Designing a minibinder for a DUF2695 protein

A phenylalanine near the end of a target helix, with a glutamine beside it and an arginine close by, offers a binder an aromatic surface in polar surroundings. It belongs to a mostly helical site on a DUF2695 domain-containing protein from Micrococcales. Every structure and outcome here is a computed prediction, untested by experiment.

Target sequence: MDINPITEEAENIVFDAVLALVTPRVGECLACFVARQVDQFGCDSTHRFFLLYRDQRAPRASALLDRLSAMGAYCDCEMFLNAYELAERFWKPGAWLPGADGGEEWWDPEPPEKAPPCEGVRRGSTKPCTIWERIARG

Starting binder: SKLTEEQREEIERRVREKVKEALDILAELAASGGSPEERRKKRMEKMEEIYDKTKDLIEEIVEEFNAQ

Folding the sequences together gives this model.
């Protein structure tokens, strides 16, 4: 056996990282992909991850940018400010907690520290999976 | 005979930097005109280039580890 264990392990890290860093996972929805990319690389005030998702998973979605802009998402991070949030069922409920003056203070519901796994979408879809819901426009 | 956690983290960091350098190009390809098929071909060519360059980088990193 001529396998160099250190070289092989290093090459597997490279292969997995290149794929994981720029390619949607199998069945991964647009919102989960963009969230993962923004977490890894940040938002550069463009919609580069919307476009990378479109070309890799939904090449026929020619109106994607217009639709997201109509929802207030002109860049990748605005998707989570103006378009989609985690579904309410994943949030910590609100609670009355002890306050600074000995009384109680209302603590609003909070999203979980870790997003749930993507629940999947069919091929060609640009819709978020069922862990996401549209943010109501005020 | 296997990578330490520090060596693994260093490899992952350097790979992330290489991918980050390529993101602007991949995004420009995705924003360009032409057909989806033309953009796919160019994207796959760039991805292959990123992989080849990163593989060369990893060989250098392994050599650095062995020289310590």
């Amino acid at each position: 056996m001529d396998i160099n264990p250190i070289t092989e392990e290093a090459e597997n890290i490279v292969f997995d990282a290149v794929l994981a860093l720029v390619t949607p996972r199998v069945g991964e929805c647009l919102a989960c992909f963009v969230a993962r990319q923004v977490d890894q690389f940040g938002c550069d005030s463009t919609h580069r991850f919307f476009l990378l998702y479109r070309d890799q998973r939904a090449p026929r979605a020619s109106a994607l940018l217009d639709r997201l802009s109509a929802m207030g998402a002109y860049c990748d991070c605005e998707m989570f400010l103006n378009a989609y949030e985690l579904a309410e069922r994943f949030w910590k409920p609100g609670a009355w907690l002890p306050g600074a003056d000995g009384g109680e203070e209302w603590w609003d519901p909070e999203p979980p520290e870790k997003a749930p796994p993507c629940e999947g979408v069919r091929r060609g879809s640009t819709k978020p999976c069922t862990i996401w819901e549209r943010i109501a426009r005020g | 005979s296997k990578l330490t956690e520090e060596q693994r983290e260093e490899i992952e960091r350097r790979v992330r930097e290489k991918v980050k350098e390529a993101l602007d190009i991949l995004a420009e390809l995705a924003a360009s005109g032409g057909s989806p098929e033309e953009r796919r071909k160019k994207r796959m060519e760039k991805m292959e280039e990123i992989y080849d360059k990163t593989k060369d980088l990893i060989e250098e990193i392994v050599e650095e580890f062995n020289a310590q």

The 68-residue binder lays two helices across the site. Each variant is built on the incumbent, the best design so far, and edited positions always belong to the binder.

1. The edit is R to F at position 16, in the first helix, where arginine hydrogen-bonds to target Q40. In its presence, predicted binding appears enhanced, and this variant becomes the incumbent. The new ring rests against target Q40 and F41, suggesting that covering an aromatic neighbour is worth more than the hydrogen bond.

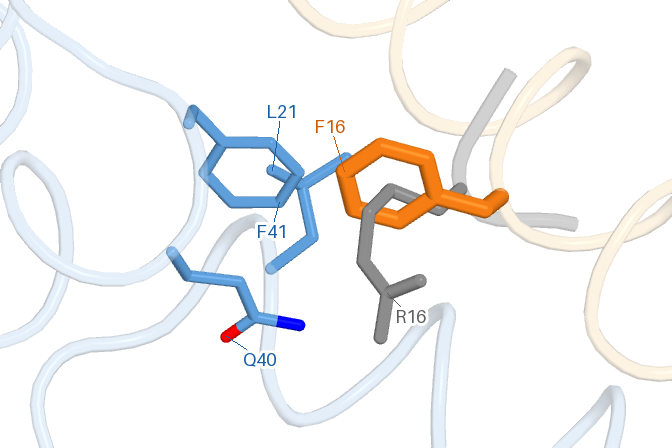
R to F at position 16 near target L21, Q40 and F41, with the old side chain gray, the new one orange and target residues blue. Dashes in these pictures mark polar contacts in a single prediction; the text follows the consensus of the predictions, so the two can differ.

2. K to A at position 41 trims a second-helix lysine with no lasting target contact. Put simply, the binder is predicted to stick just as before, and the incumbent stays. Alanine makes no lasting contact either, which probably explains the tie.

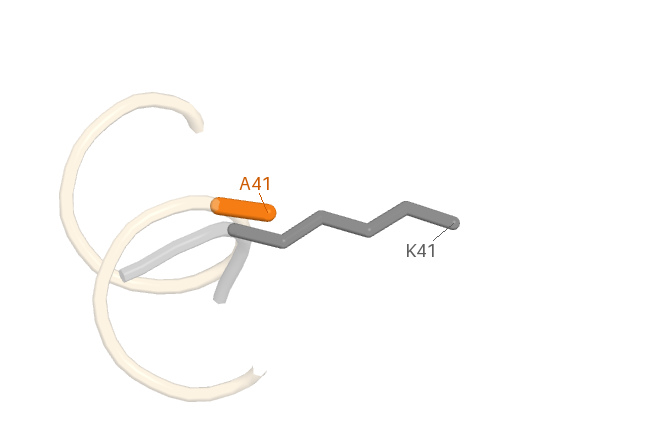
K to A at position 41, with no target residue close enough to draw.

3. I to L at position 11 reshapes a first-helix side chain touching target A10 and I13. In the model, this variant performs on par with the incumbent and is set aside. Leucine keeps only target A10, so some change of shape seems tolerable.

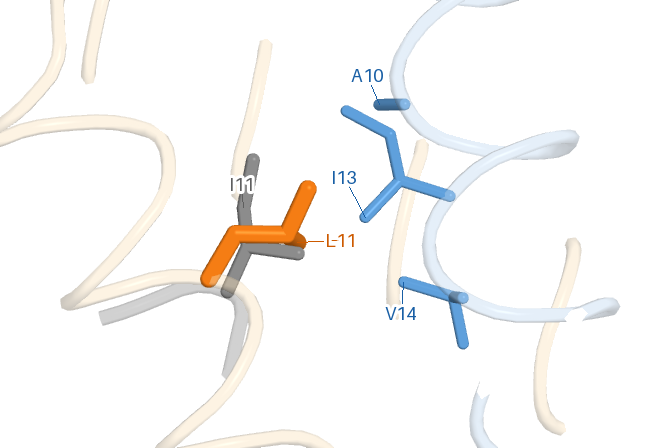
I to L at position 11, with target A10, I13 and V14.

4. This variant combines L to F at position 3, R to I at 43, M to Q at 47 and N to Q at 66. Binder L3, in the opening loop, touches target I6 and E9. In the second helix, R43 meets target D55 and Q56, M47 meets target V22, and N66 has no steady partner. With these edits, predicted binding appears diminished, so they are dropped. Binder F3 and Q66 gain contacts, but I43 loses target D55, and Q47 trades target V22 for a hydrogen bond to Q56. Uncovering that nonpolar valine may be part of the cost.

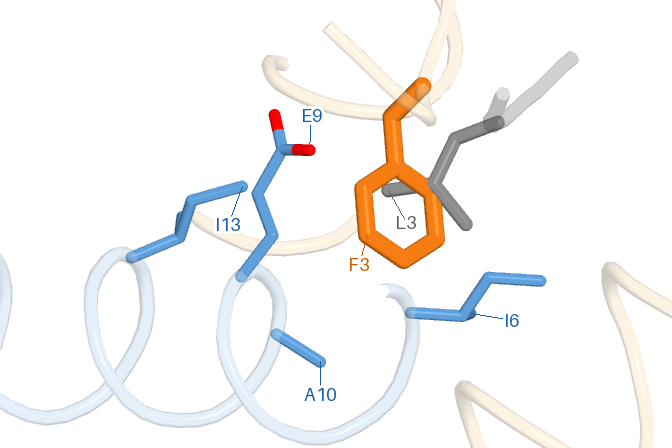
L to F at position 3, with target I6, E9, A10 and I13.

5. Next come F to H at position 16, L to S at 26, A to G at 27 and M to A at 47. Binder F16 touches target Q40 and F41, binder A27 touches target R48, and the other two share target V22. The binder is predicted to stick far less tightly, and the incumbent stands. No reliable bound arrangement emerges, though removing so much nonpolar surface is a plausible cause.

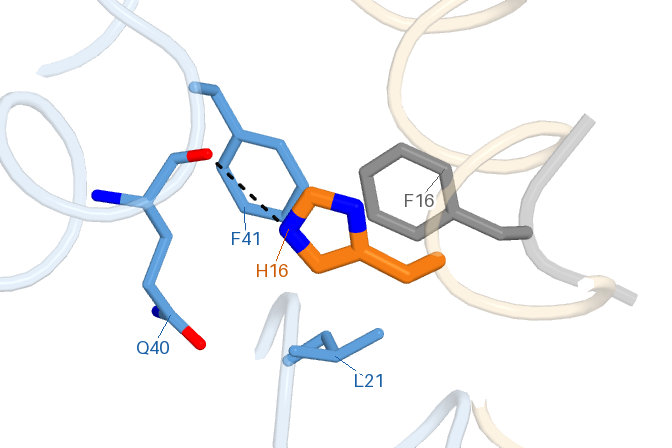
F to H at position 16, with target L21, Q40 and F41.

6. The edits are K to R at position 2, L to A at 3, V to I at 19 and Y to L at 51. Binder K2 grazes the target, L3 touches target I6 and E9, V19 meets target L21 and F41, and Y51 meets target F15. The variant performs worse than the incumbent in the model and is discarded. Binder I19 adds target V18 and L51 retains target F15, but positions 2 and 3 disengage, perhaps loosening that end of the interface.

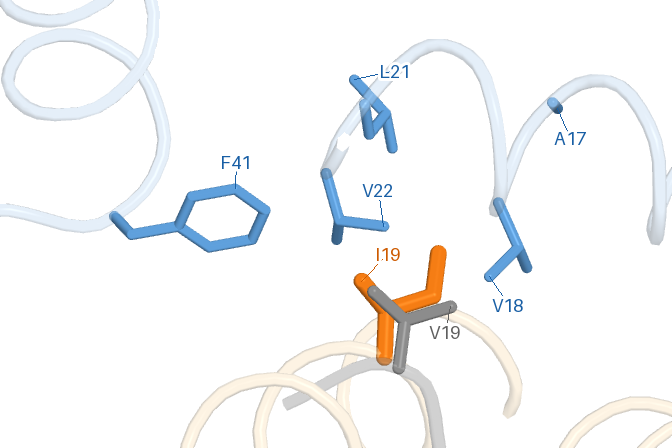
V to I at position 19, with target V18, L21 and F41.

7. R to E at position 43 comes with I to V at 58. The arginine lies against target D55 and Q56, the isoleucine against target E11 and V14. With both edits, predicted binding appears unaffected, and neither is kept. The valine touches target A10 and V14, while the glutamate sits by target D55, a meeting of negative charges that seems tolerated or offset.

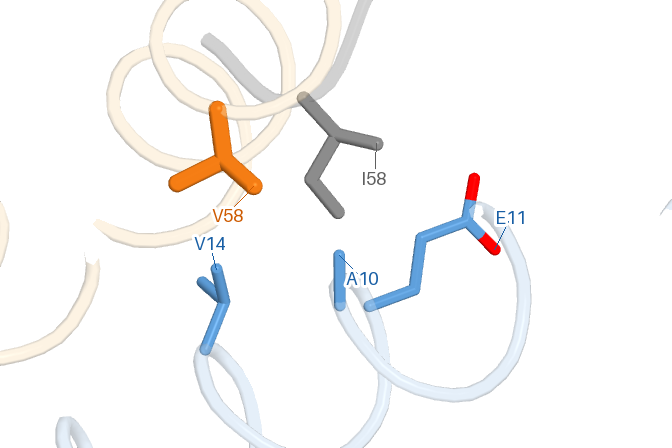
I to V at position 58, with target A10, E11 and V14.

8. R to D at position 43 replaces the same arginine beside target D55 and Q56. Put simply, the binder is expected to stick far less tightly, and arginine stays. Aspartate also sits by target D55, and contacts elsewhere with target R48 and R54 disappear. Since the glutamate variant ties, charge alone is an unlikely explanation. The shorter aspartate may be less able to escape repulsion, and it suits helices less well.

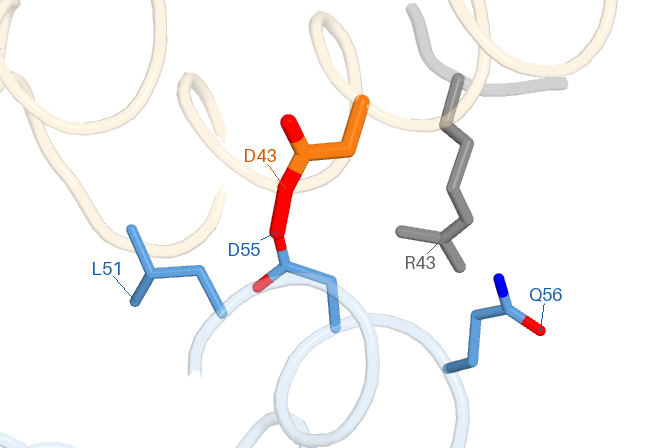
R to D at position 43, with target L51, D55 and Q56.

9. This variant carries A to G at position 27, T to S at 54, F to K at 65 and N to L at 66. The alanine touches target R48, the threonine touches target V14, and the others lack steady partners. In the model it performs better than the incumbent and replaces it. Glycine only brushes target R48 and serine keeps target V14. Elsewhere, binder K2 engages target I6 and E9, and binder V15 reaches target A17. The edited residues' own contacts do not explain the gain.

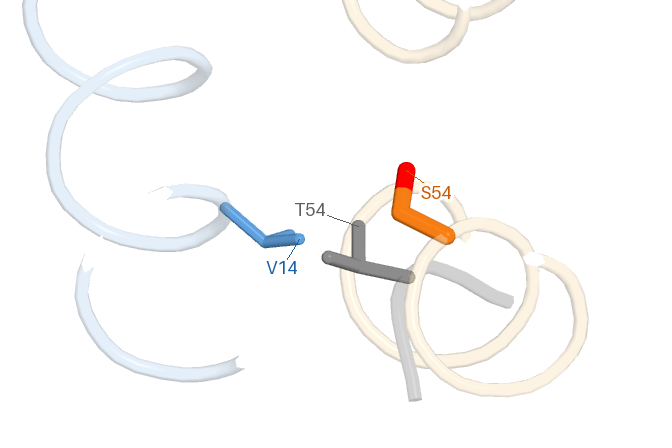
T to S at position 54 beside target V14, with the old binder laid onto the new pose.

10. L to I at position 23 is paired with R to S at 39. The leucine nestles among target F41, R48 and F49, and the arginine forms a salt bridge with target D55. With this pair, predicted binding appears greatly diminished, so the incumbent holds. Isoleucine keeps the same neighbours, while serine loses the bridge. That loss, or isoleucine's branching close to the backbone, could be responsible.

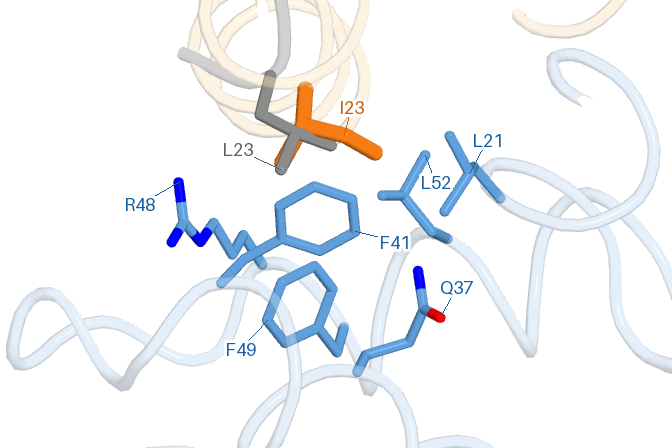
L to I at position 23, with target F41, R48 and F49.

11. A to V at position 30 enlarges a first-helix residue that touches target L51 and L52 and makes a backbone hydrogen bond with target R54. The binder is predicted to stick far less tightly, and the edit is dropped. The model finds no dependable placement, possibly because valine is too bulky where the chains approach so closely.

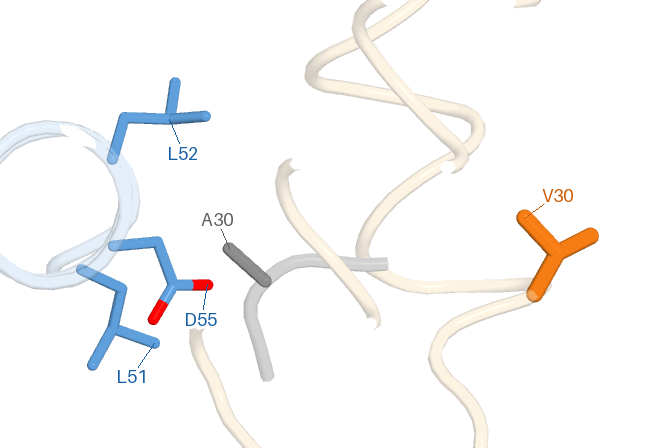
A to V at position 30 near target L51, L52 and D55, with the variant laid onto the earlier pose.

12. The edits are F to W at position 16, L to Y at 23, R to K at 39 and Y to F at 51. Binder F16 and L23 share target F41, binder R39 pairs with target D55, and binder Y51 covers target F15 and V18. The modelled variant performs far worse than the incumbent and is rejected. It has no trustworthy bound structure, so crowding by the larger rings around target F41 is only a guess.

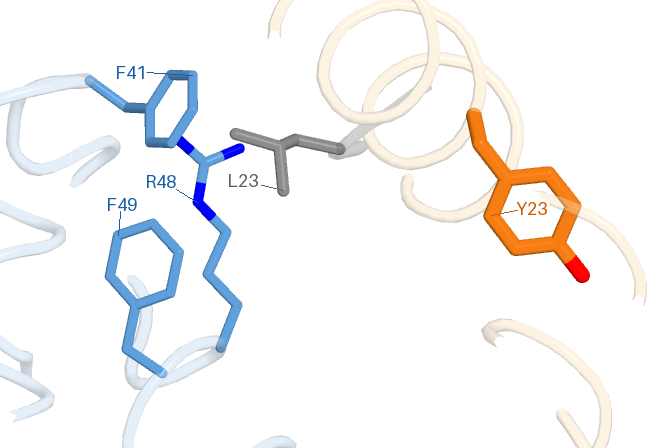
L to Y at position 23 near target F41, R48 and F49, with the variant laid onto the earlier pose.

13. L to F at position 3 now comes alone. The leucine touches target E9 and A10, with a backbone hydrogen bond to the former. With this edit, predicted binding appears unaffected, and the incumbent stays. The ring adds target I6 and I13, but the hydrogen bond goes and binder I11 and I58 lose target A10, so gains and losses may cancel.

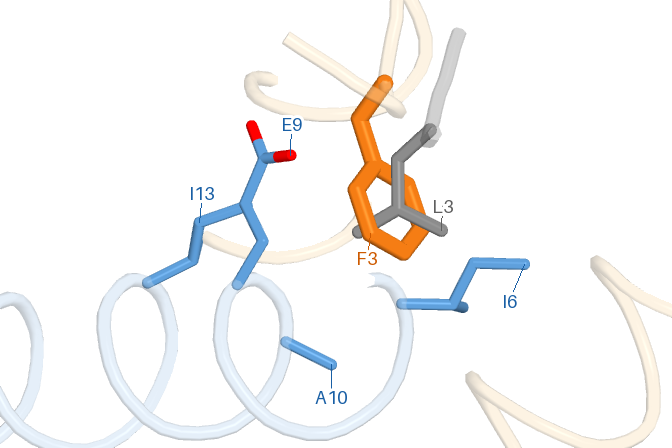
L to F at position 3, with target I6, E9, A10 and I13.

14. L to F at position 3, beside target E9 and A10, is joined by P to E at 36, where a second-helix proline grazes target P59. Put simply, the binder is predicted to stick more tightly, and both edits carry forward. The ring has the same partners as in the previous variant, and glutamate forms a salt bridge with target R54. Because the ring alone ties, the glutamate probably makes the difference.

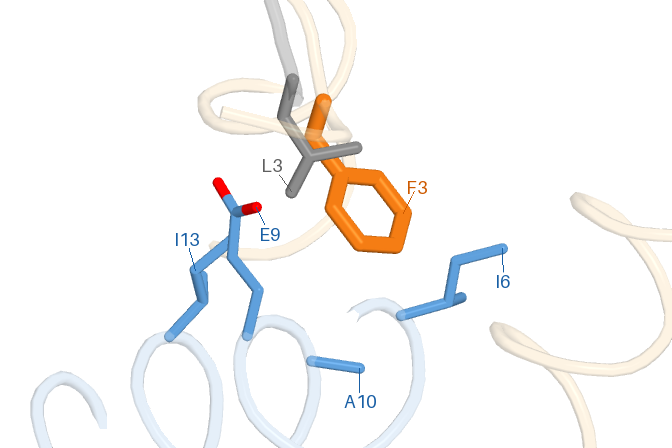
L to F at position 3, among target I6, E9, A10 and I13.

15. The second helix receives K to A at position 41, R to M at 43, I to L at 50 and I to V at 58. Binder K41 has no steady partner, R43 touches target L51 and bridges to D55, I50 grazes target V18, and I58 spans target A10, E11, V14 and F15. The modelled variant performs on par with the incumbent, which remains. Methionine keeps target L51, leucine settles against target V18, and valine loses target F15. Binder R40 takes over the salt bridge, perhaps compensating.

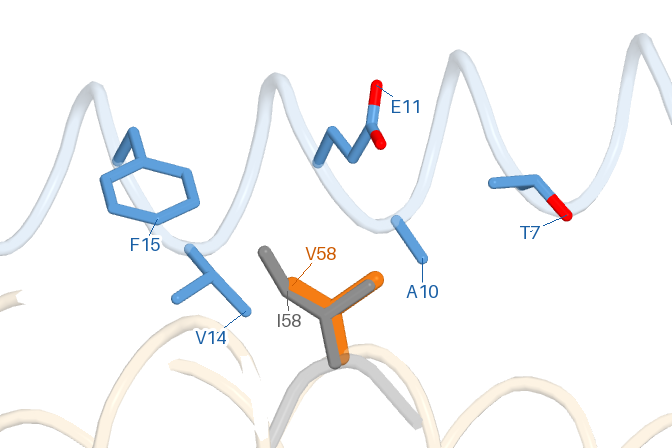
I to V at position 58, with target A10, E11, V14 and F15.

16. Here the edits are F to L at position 3, A to S at 30, Y to E at 51 and I to Q at 58. Binder F3 touches target I6, E9, A10 and I13, binder A30 skims target L51 and nearby residues, and binder Y51 and I58 share target F15. With these edits, predicted binding appears diminished, and none is kept. Leucine resumes its earlier contacts, glutamate disengages, and glutamine holds only target A10 and E11. Polar side chains probably cover the target's V14, F15 and V18 patch poorly.

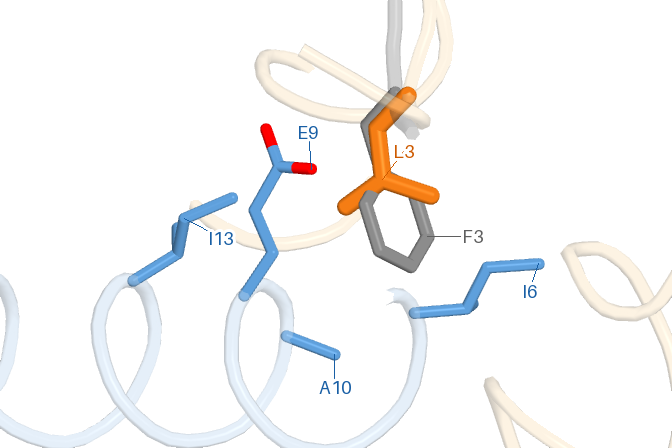
F to L at position 3, with target I6, E9, A10 and I13.

17. This variant makes V to F at position 15, K to L at 20, M to F at 47 and Y to N at 51. In order, the old residues touch target V14, A17 and V18; F41; V22 and L52; and F15 and V18. The binder is expected to stick far less tightly, so the incumbent stays. Positions 15 and 20 keep their partners, but binder F47 loses target V22 and asparagine disengages. Bulkier rings and lost nonpolar cover could both contribute.

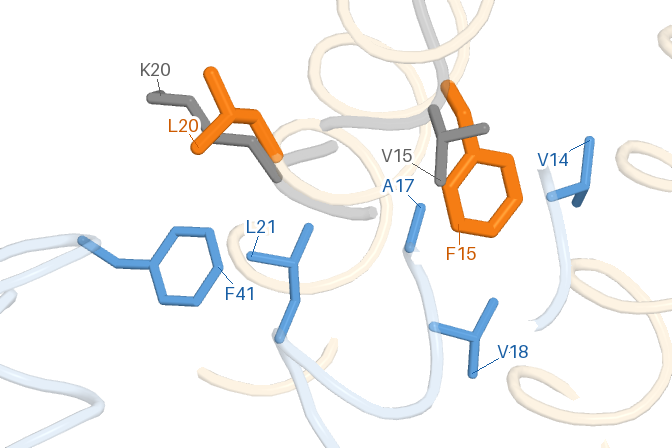
V to F at position 15 and K to L at 20, with target V14, A17, V18, L21 and F41.

18. V to Y at position 62 and L to M at 66 alter the binder's far end, where valine touches target I6 and T7 and leucine touches target I3. In the model, the variant performs on par with the incumbent and is not adopted. Tyrosine keeps target I6 and methionine just brushes it, suggesting a forgiving edge.

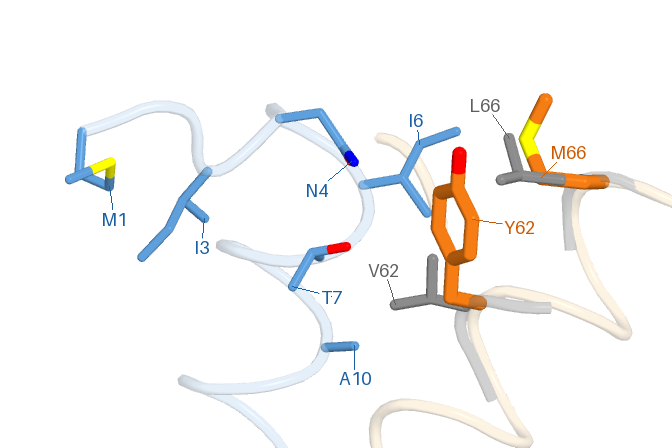
V to Y at position 62 and L to M at 66, with target I3, I6 and T7.

The best design overall is variant 14, predicted to bind far better than the start. Its new residues are F3, F16, G27, E36, S54, K65 and L66.

Final binder: SKFTEEQREEIERRVFEKVKEALDILGELAASGGSEEERRKKRMEKMEEIYDKSKDLIEEIVEEKLAQ

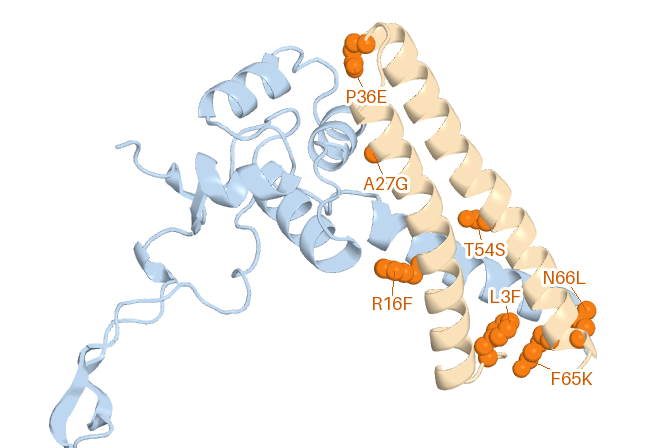
The final complex, with the target pale blue, the binder pale orange and side chains that differ from the start as orange spheres.

The predictions favor a binder that covers the target's nonpolar stretch from V14 to V22 and surrounds target F41. Phenylalanine at position 16 has the clearest support. Binder V15, V19, L23, M47, Y51 and I58 complete that surface, although none is edited alone. Around it, the models favor complementary charges, particularly glutamate at position 36 facing target R54. Binder R8, D24 and R43 also pair with target E9, R48 and D55, respectively. Position 3 accepts leucine or phenylalanine.

The predictions argue against valine in place of the small alanine at position 30, and against aspartate at 43. More tentatively, since those edits come in groups, they discourage larger rings around target F41, giving up arginine at 39, and polar replacements at 47, 51 and 58.